# Reading the interface of a minibinder for a yeast CN hydrolase

The target is a CN hydrolase domain-containing protein from Pichiaceae, possibly a single domain of it: MQKKMKLRIAAVQLNSILGNVEENMSKALKMLEQAFPSSKPKPDLVVLPELALTGYNFKSPAHIHPFLEKAGNGKSYQFGKMISERWGCLTLLGYPEKYDKANEEIIYNSAMLIDAKGKLIHNYRKTHLYETDKIWGCKESPDGFQAFDVPFNGEKIRTTIGICMDLNPYEFTAPFEKYEFSRFASDNKCQLILIPTAWMNSNWKENWTLEQANEFHKIYQNTKLEPEINDEHNHVKDHSILIPQVSIKLAKDYRLEEVDGSTGRYWIMRLNPLYSETHDFKQVVVVCNRSGMEDKLMYGGTSTMYTFFGGPMERTPQGLSIDFNVEGSLGQGTEGVLVREVEI

The starting design is a 91-residue minibinder: MTRRKLLLEILDNFLHLPNKRFIFIIFVDEDGNLVAVMRITDLDDEDDVDLILITIDPDGEVTVREITEEEYQEALEDFEESIRKGRKPPD

The two are predicted to dock like this:
């Protein structure tokens, strides 16, 4: 029997400045203070993006090396511990890990889970590598995907962590329908699926010229936005749902505060086993993305939480009906905090 | 472009609207049309419901319109009948 409980979850969407660890920590902390003043309920879980404090687009092993941390020992750990202790919550934080084995230093793309007492309780290593990971010398996890129990208020919640490319087909060549990560989550009865990421914007193209990338850099430089604090009492009004929009990929039509719908749709498609197969439990997915640009890379923001209700409606054994919540989403180019109370 | 791919592009404008619950029913009707029926409910107001019918005929012509609760229930019945007769989507 799966346990049911309510959790208050925060996803921190950050425009990390590459190598500027102290500034990135300061921005994240300021946004958390805005989201959780003493007048508001505290979170049970805070999620930050892939390589949240360092940035992602390092150009070589030598370039990332000054920022590598041993698990449970470094600036990322100390920052996550501070969050956990200050708000009495669990914290999930992506970071670049160094691991010494015999005479070899191995680089991993990792996510640490820190309990409310500041103890590191799980360290997950990215299994499916993206090209950028390989450029700075990252290795695949030796352990693959992992399912584990996380304590929340004396109850244990079956949980898994996937980092960015983990949600994609292996090497972009494995069959789309294998759904490697979400199939793993479904098969292992994970109720909480946490996905810290540095996911590219759907408007981004690998073959951008410098001029094309610079058009978007100018938009970020010339647009001043306050942090987006989006909780259950402070959400944006919906647009008219009756007018479908044709995708327009011109820089002048790019709006930082709008969601990247194509990216959100793609995430839902990759989560297929969670809604196409029958389960006797709910599943909550937290996708915590970063925003902004690093050189020619543009990130998609759009941090989102989903609830899936145990598969298709009973009226069709072929699974042609789909039922899920989009609990909330941040803008594609904003910094901010998405806060939702979800039922697991 | 296949009809499945076209449907996914149309759904892109709806599938990722924040603060909504989505229920989809997708099937191929008696005339070979690809039909998608969506029920979209606001999470803060259960009476704020949008019901949308998307039809793509065999030639690829698209119709998107808002439908009534009665029309939605009729579409559910059509879906169930299609399944009972053993008809499966060609895609």
């Amino acid at each position: 029997m799966q346990k049911k409980m309510k959790l208050r979850i925060a996803a921190v969407q950050l425009n990390s400045i590459l190598g500027n660890v102290e500034e990135n920590m300061s921005k994240a902390l300021k946004m958390l203070e805005q989201a959780f003043p003493s007048s508001k309920p505290k979170p049970d879980l805070v999620v930050l993006p892939e390589l949240a404090l360092t940035g992602y687009n390092f150009k070589s092993p030598a370039h990332i090396h000054p920022f590598l941390e041993k698990a449970g020992n470094g600036k990322s750990y100390q920052f996550g511990k501070m969050i956990s202790e200050r708000w009495g919550c669990l914290t999930l934080l992506g970071y670049p890990e160094k691991y010494d084995k015999a005479n070899e230093e191995i680089i991993y793309n990792s996510a640490m889970l820190i309990d409310a007492k500041g103890k590191l309780i799980h360290n997950y290593r990215k299994t499916h590598l993206y090209e950028t990971d390989k450029i700075w010398g990252c290795k695949e996890s030796p352990d693959g995907f992992q399912a584990f129990d996380v304590p929340f208020n004396g109850e244990k919640i079956r949980t898994t962590i996937g980092i960015c490319m983990d949600l994609n087909p292996y090497e972009f060549t494995a069959p789309f329908e294998k759904y490697e990560f979400s199939r793993f989550a479904s098969d292992n009865k994970c109720q909480l699926i946490l996905i810290p990421t540095a996911w590219m914007n759907s408007n981004w193209k690998e073959n951008w010229t410098l001029e094309q990338a610079n058009e978007f850099h100018k938009i970020y430089q010339n647009t001043k936005l306050e942090p987006e604090i989006n909780d259950e009492h402070n959400h944006v009004k919906d647009h008219s749902i009756l007018i479908p929009q044709v995708s327009i990929k011109l820089a002048k039509d790019y709006r930082l505060e709008e969601v990247d719908g194509s990216t959100g749709r793609y995430w839902i498609m990759r989560l297929n086993p969670l809604y196409s197969e029958t389960h006797d439990f709910k599943q909550v997915v937290v996708v915590c993305n970063r925003s902004g640009m690093e050189d020619k890379l543009m990130y998609g923001g759009t941090s989102t939480m989903y609830t899936f209700f145990g598969g298709p409606m009973e009226r069709t054994p072929q699974g042609l009906s789909i039922d899920f919540n989009v609990e909330g989403s941040l803008g594609q180019g904003t910094e901010g905090v998405l806060v939702r109370e979800v039922e697991i | 472009m296949t009809r499945r791919k076209l449907l996914l592009e149309i759904l892109d404008n709806f599938l990722h609207l924040p603060n909504k619950r989505f229920i989809f029913i997708i099937f191929v009707d008696e005339d070979g049309n690809l039909v998608a029926v969506m029920r979209i409910t606001d999470l803060d107001d259960e009476d704020d419901v949008d019901l949308i019918l998307i039809t793509i005929d065999p030639d690829g012509e698209v119709t998107v319109r808002e439908i009534t609760e009665e029309e939605y229930q009729e579409a559910l019945e059509d879906f169930e009948e299609s399944i009972r007769k053993g008809r499966k989507p060609p895609d």

In the modelled complex, the binder's first strand pairs through its backbone with a target strand carrying I322, F324 and V326. The binder's first helix and the loop after it lie against the target helix around R265 and a target loop around I241. Throughout, residues numbered up to 91 are the binder's, and those with higher numbers are the target's. Every structure and outcome here is a prediction, with no experimental measurement behind it.

## The first helix and its turn into the strand

What does F14Y do, at the end of the first helix? It ranks about level with the start and is not kept. Both rings rest on the target's I241, so the added hydroxyl seems to matter little. Elsewhere, D42 gains a hydrogen bond to H235, without evident benefit.

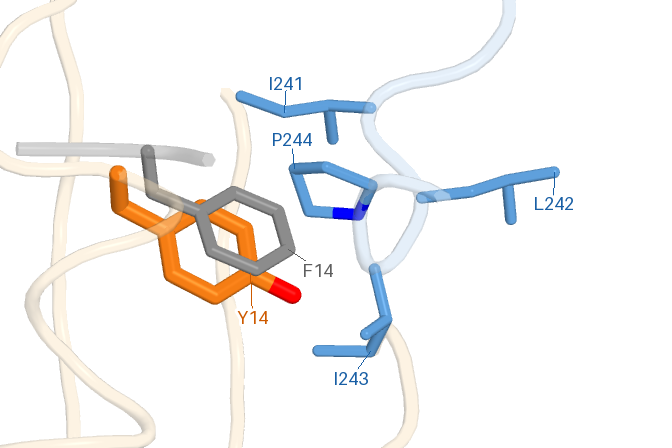
F14Y beside I241, L242, I243 and P244, with the old side chain in gray, the new one in orange and target residues in blue. Only one of the repeated predictions is pictured each time, with dashes for its possible hydrogen bonds; the text counts only contacts that most of the models share.

How does L15M fare, in the adjoining loop? The calculation favors it, making it the best design so far. Leucine lies against R265 and F324, whereas methionine keeps F324 and trades R265 for I268 and Y275. Its longer, flexible chain probably reaches further into the hydrophobic patch between the target's helix and strand.

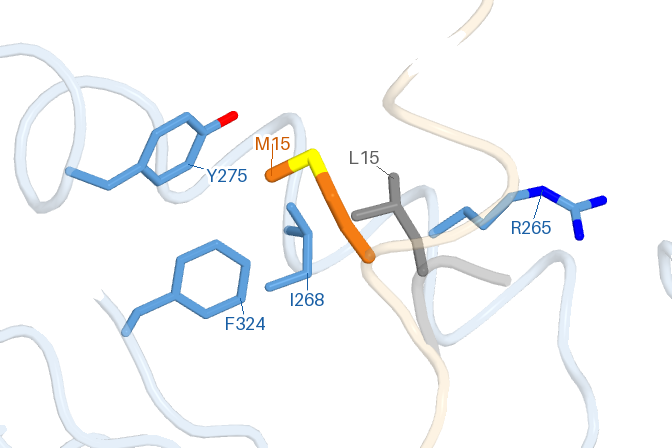
L15M with the target's R265, I268, Y275 and F324.

What happens with P18K, further along the loop? This mutant ranks far worse and is dropped. Proline sits against G328 and S329, but with lysine the model cannot place the binder reliably. The compact ring may both fit this surface and hold the turn into the strand.

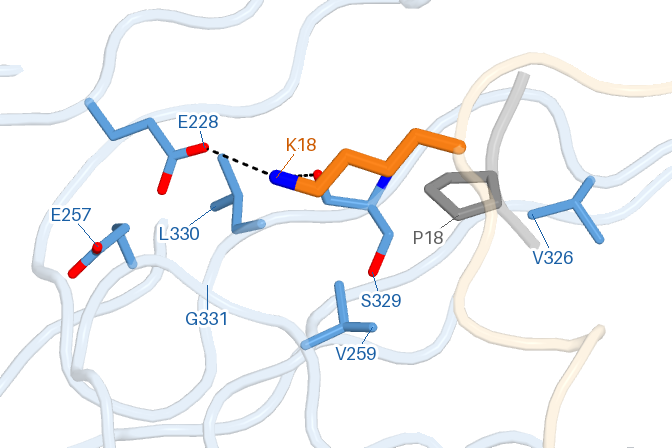
P18K near target residues including E257, V326 and S329.

What comes of L17S/F22L/I26V, spanning loop and strand? It falls far behind in the prediction and is set aside. Beforehand, L17 touches I241, F22 covers F324 and V326, and I26 meets L320. Afterward there is no dependable complex to inspect. Each mutation removes hydrophobic bulk, but their effects cannot be separated.

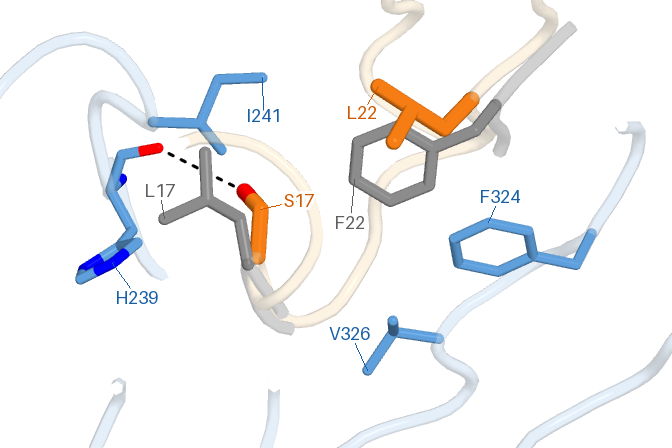
F22L and L17S with the target's H239, I241, F324 and V326.

How does the first helix take D12A? By the model, this mutant is far more likely to bind, and it becomes the best design so far. Aspartate contacts M269, while alanine fits against both M269 and R265. Along the helix, K5 gains a salt bridge to E177, and E9 a backbone hydrogen bond to R265. Alanine suits helices and needs no water around a charge, so it plausibly lets this one settle more closely.

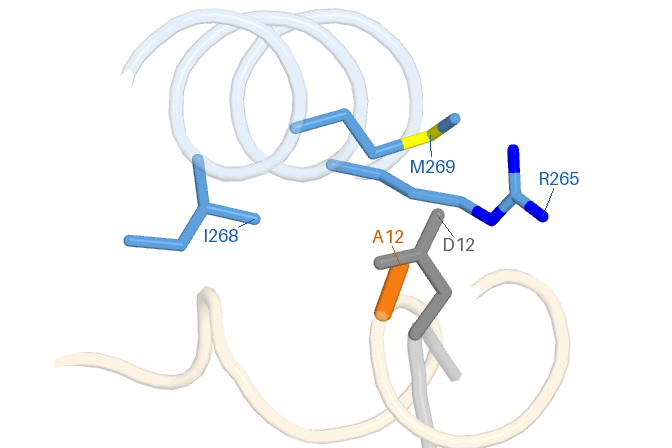
D12A facing the target's R265, I268 and M269.

And H16E, just past that helix? It is strongly disfavored by the calculation, so histidine stays. The histidine lies over G261, G264 and R265. Glutamate keeps G261 and forms a salt bridge with R265, but E9 loses its hydrogen bond, A12 leaves M269, and M15 leaves Y275. The new charge pair seems to come at the expense of the surrounding fit.

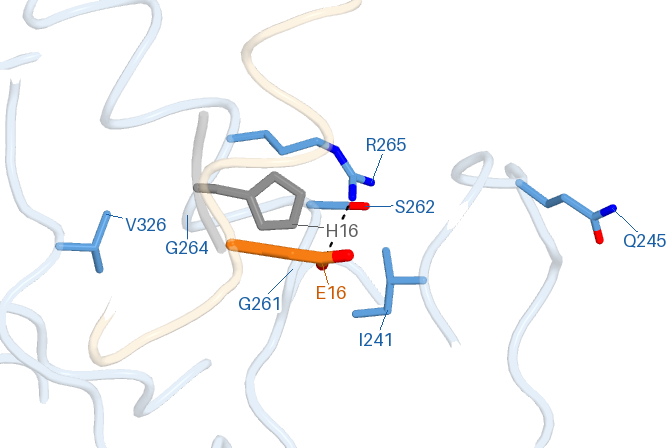
H16E among target residues including G261, G264 and R265.

## The paired strand

Where does F22H rank? It comes out far behind the best design so far and is discarded. Phenylalanine pairs its backbone with F324 and lays its ring on F324 and V326, whereas the mutant yields no trustworthy binding arrangement. A smaller, more polar ring is probably a poor partner for these nonpolar side chains.

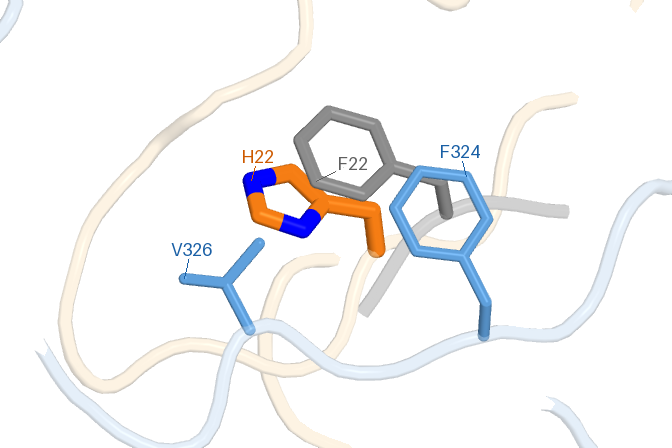
F22H against the target's F324 and V326.

What about F24V, on the same face of the strand? It ranks better and joins L15M and D12A in the best design so far. Valine preserves the backbone hydrogen bond and packing with I322 while giving up F324. Meanwhile R21 gains contact with F309, and M15 loses I268. The contacts offer no clear explanation, though valine's preference for strands may help.

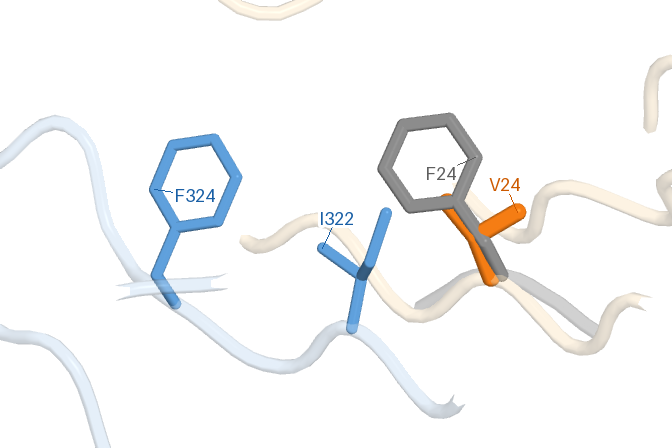
F24V beside the target's I322 and F324.

## The flanking helices and loops

What is the effect of L8F in the first helix? The ranking hardly moves, and leucine is retained. Leucine only grazes N272, Y275 and I322, while phenylalanine presses on Y275, S276 and I322. Fuller contact here brings no predicted advantage.

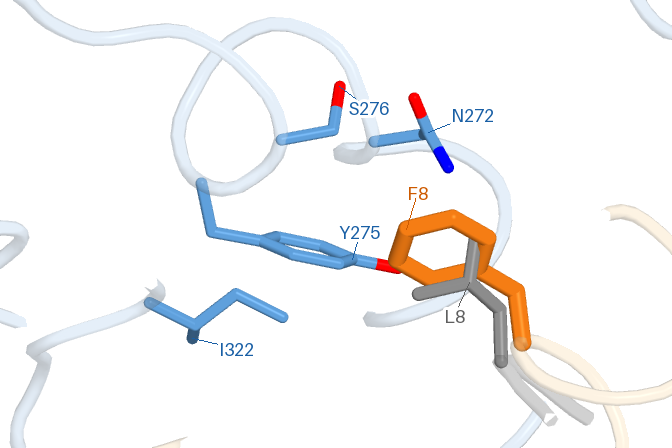
L8F with the target's N272, Y275, S276 and I322.

How does S82A compare, over in the second helix? It roughly ties with the best design so far, which stands. Neither side chain holds a lasting contact with the target, consistent with the flat result, although P89 slips away from L320.

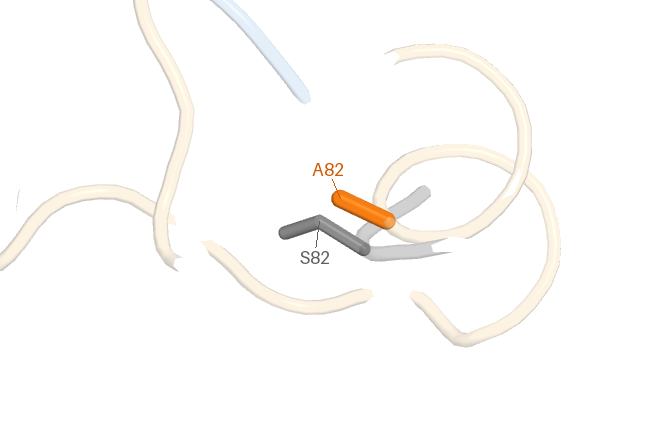
S82A, with no target residue near enough to draw.

What follows from L17P? The mutant is far less likely to bind, by the model, and is not carried on. Leucine leans on I241, but with proline no convincing placement emerges. Proline restricts the backbone and removes an amide hydrogen, so a distorted loop could matter as much as the missing leucine.

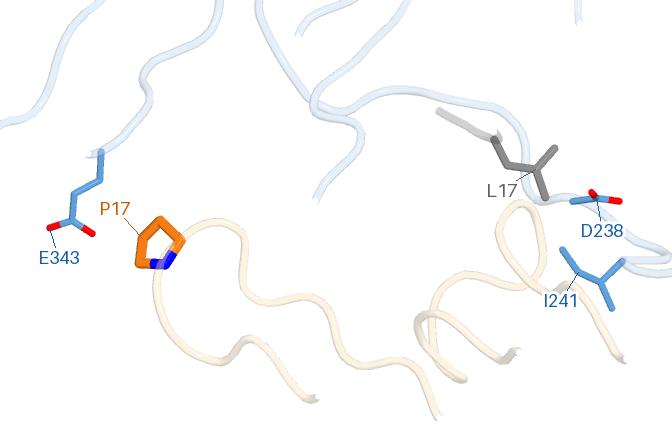
L17P laid onto the earlier design's pose, near the target's D238, I241 and E343.

How does F14Y behave now that its neighbors have changed? Again the prediction is about even, and F14 remains. Phenylalanine here touches I241 and L242, while tyrosine has no persistent partner, suggesting that these contacts contribute little.

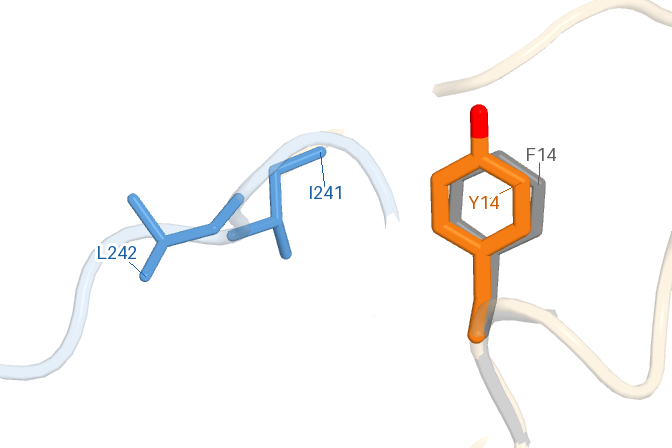
F14Y beside the target's I241 and L242.

What does the combination I25E/S82A/P89L do? It comes out ahead in the prediction, and all three mutations enter the best design so far. In the strand, I25 has no regular target contact, whereas E25 hydrogen-bonds to S321. Near the binder's end, P89 rests on L320, whereas L89 lies along Q318, G319 and L320 and makes a backbone hydrogen bond with P317, possibly through the amide hydrogen that proline lacks. A82 merely brushes Q318. Since S82A alone changes little, the other two are likelier contributors, but neither is tested separately.

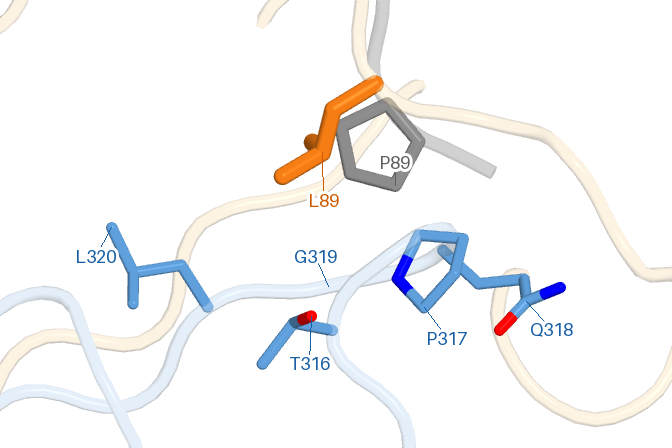
P89L along the target's T316, P317, Q318, G319 and L320.

Where does N13S/F14I/K85A land? The calculation has no real preference, and the mutations are left out. Serine gives up asparagine's hydrogen bond to R265, position 14 stays at the fringe of L242, and position 85 engages the target in neither form. New salt bridges from E9 to R265 and from D44 to K237 may offset the loss.

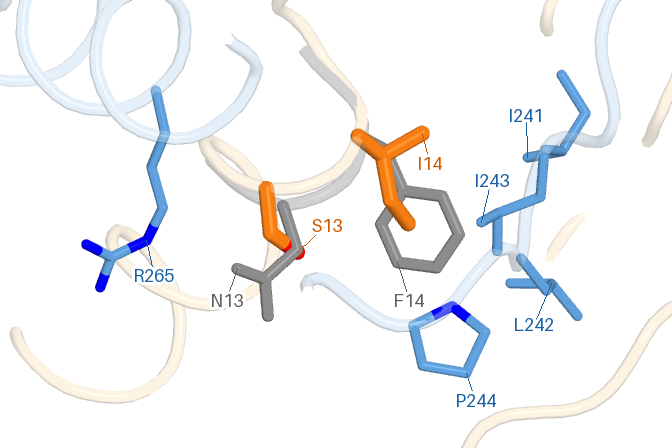
N13S and F14I near target residues including I241, L242 and R265.

## The surface around I322 and F324

What does M15V do to the prediction? It ranks far worse, so methionine stays. Valine still meets I268 and F324 but not Y275. H16 also shifts from G261 toward I268, T304 and Y306, and E9 loses its hydrogen bond to R265. Leucine misses Y275 too, which suggests that this position rewards reach as well as hydrophobicity.

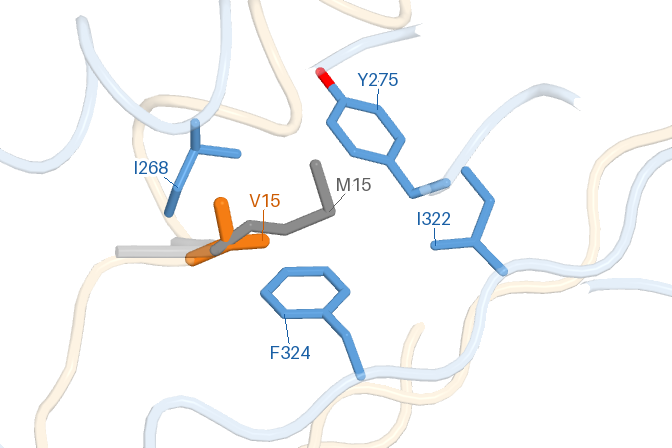
M15V with the target's I268, Y275, I322 and F324.

How is I23R received in the strand? It finishes about level and is not adopted. Isoleucine skims I322 and D323, while arginine forms a salt bridge with D323. That aspartate already pairs with the binder's R21, so another positive partner may add little.

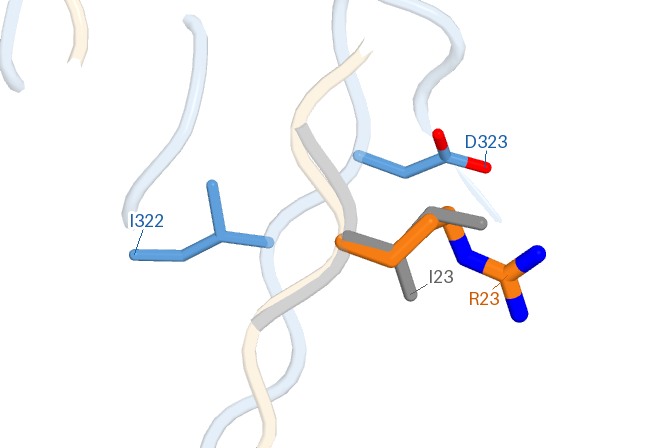
I23R beside the target's I322 and D323.

And what of V24I? Its predicted standing is much the same, leaving valine in place. Both residues hydrogen-bond through the backbone to I322 and sit against it. Taken with F24V, this suggests that a beta-branched aliphatic side chain suits the position better than a large ring.

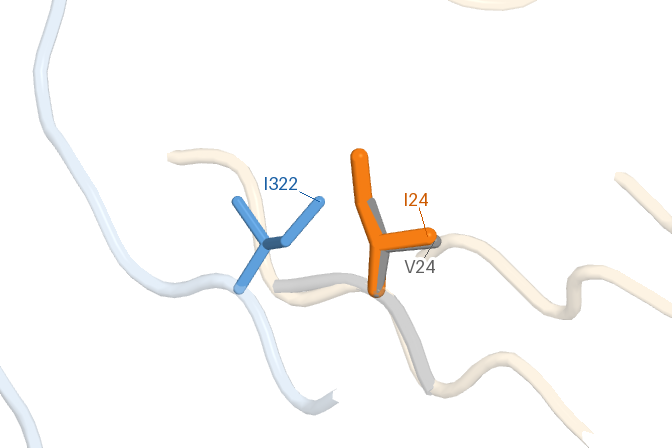
V24I against the target's I322.

## The interface as a whole

The best design overall carries D12A/L15M/F24V/I25E/S82A/P89L and ranks far better than the start in the prediction: MTRRKLLLEILANFMHLPNKRFIVEIFVDEDGNLVAVMRITDLDDEDDVDLILITIDPDGEVTVREITEEEYQEALEDFEEAIRKGRKLPD

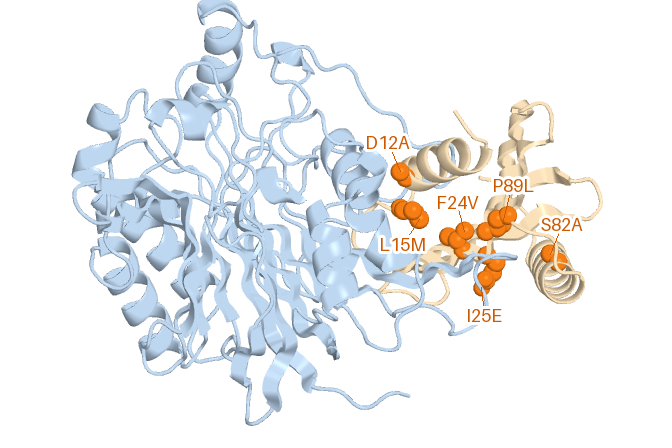
The final complex, with the target in pale blue, the binder in pale orange and side chains that differ from the start as orange spheres.

The predictions favor a binder strand paired along the target from L320 to V326, with phenylalanine at 22 over F324 and V326, and valine or isoleucine at 24 against I322. Facing the target helix, they favor a small, uncharged alanine at 12, a methionine at 15 long enough to reach Y275, and histidine at 16. Leucine at 17 and proline at 18 complete the loop. Glutamate at 25 and leucine at 89 are favored as part of a set with alanine at 82.

The calculations argue against acidic residues at 12 or 16, shorter branched ones at 15, proline at 17, lysine at 18 and histidine at 22. They are largely indifferent to the substitutions tried at 8, 14 and 23, even where these add packing or a salt bridge.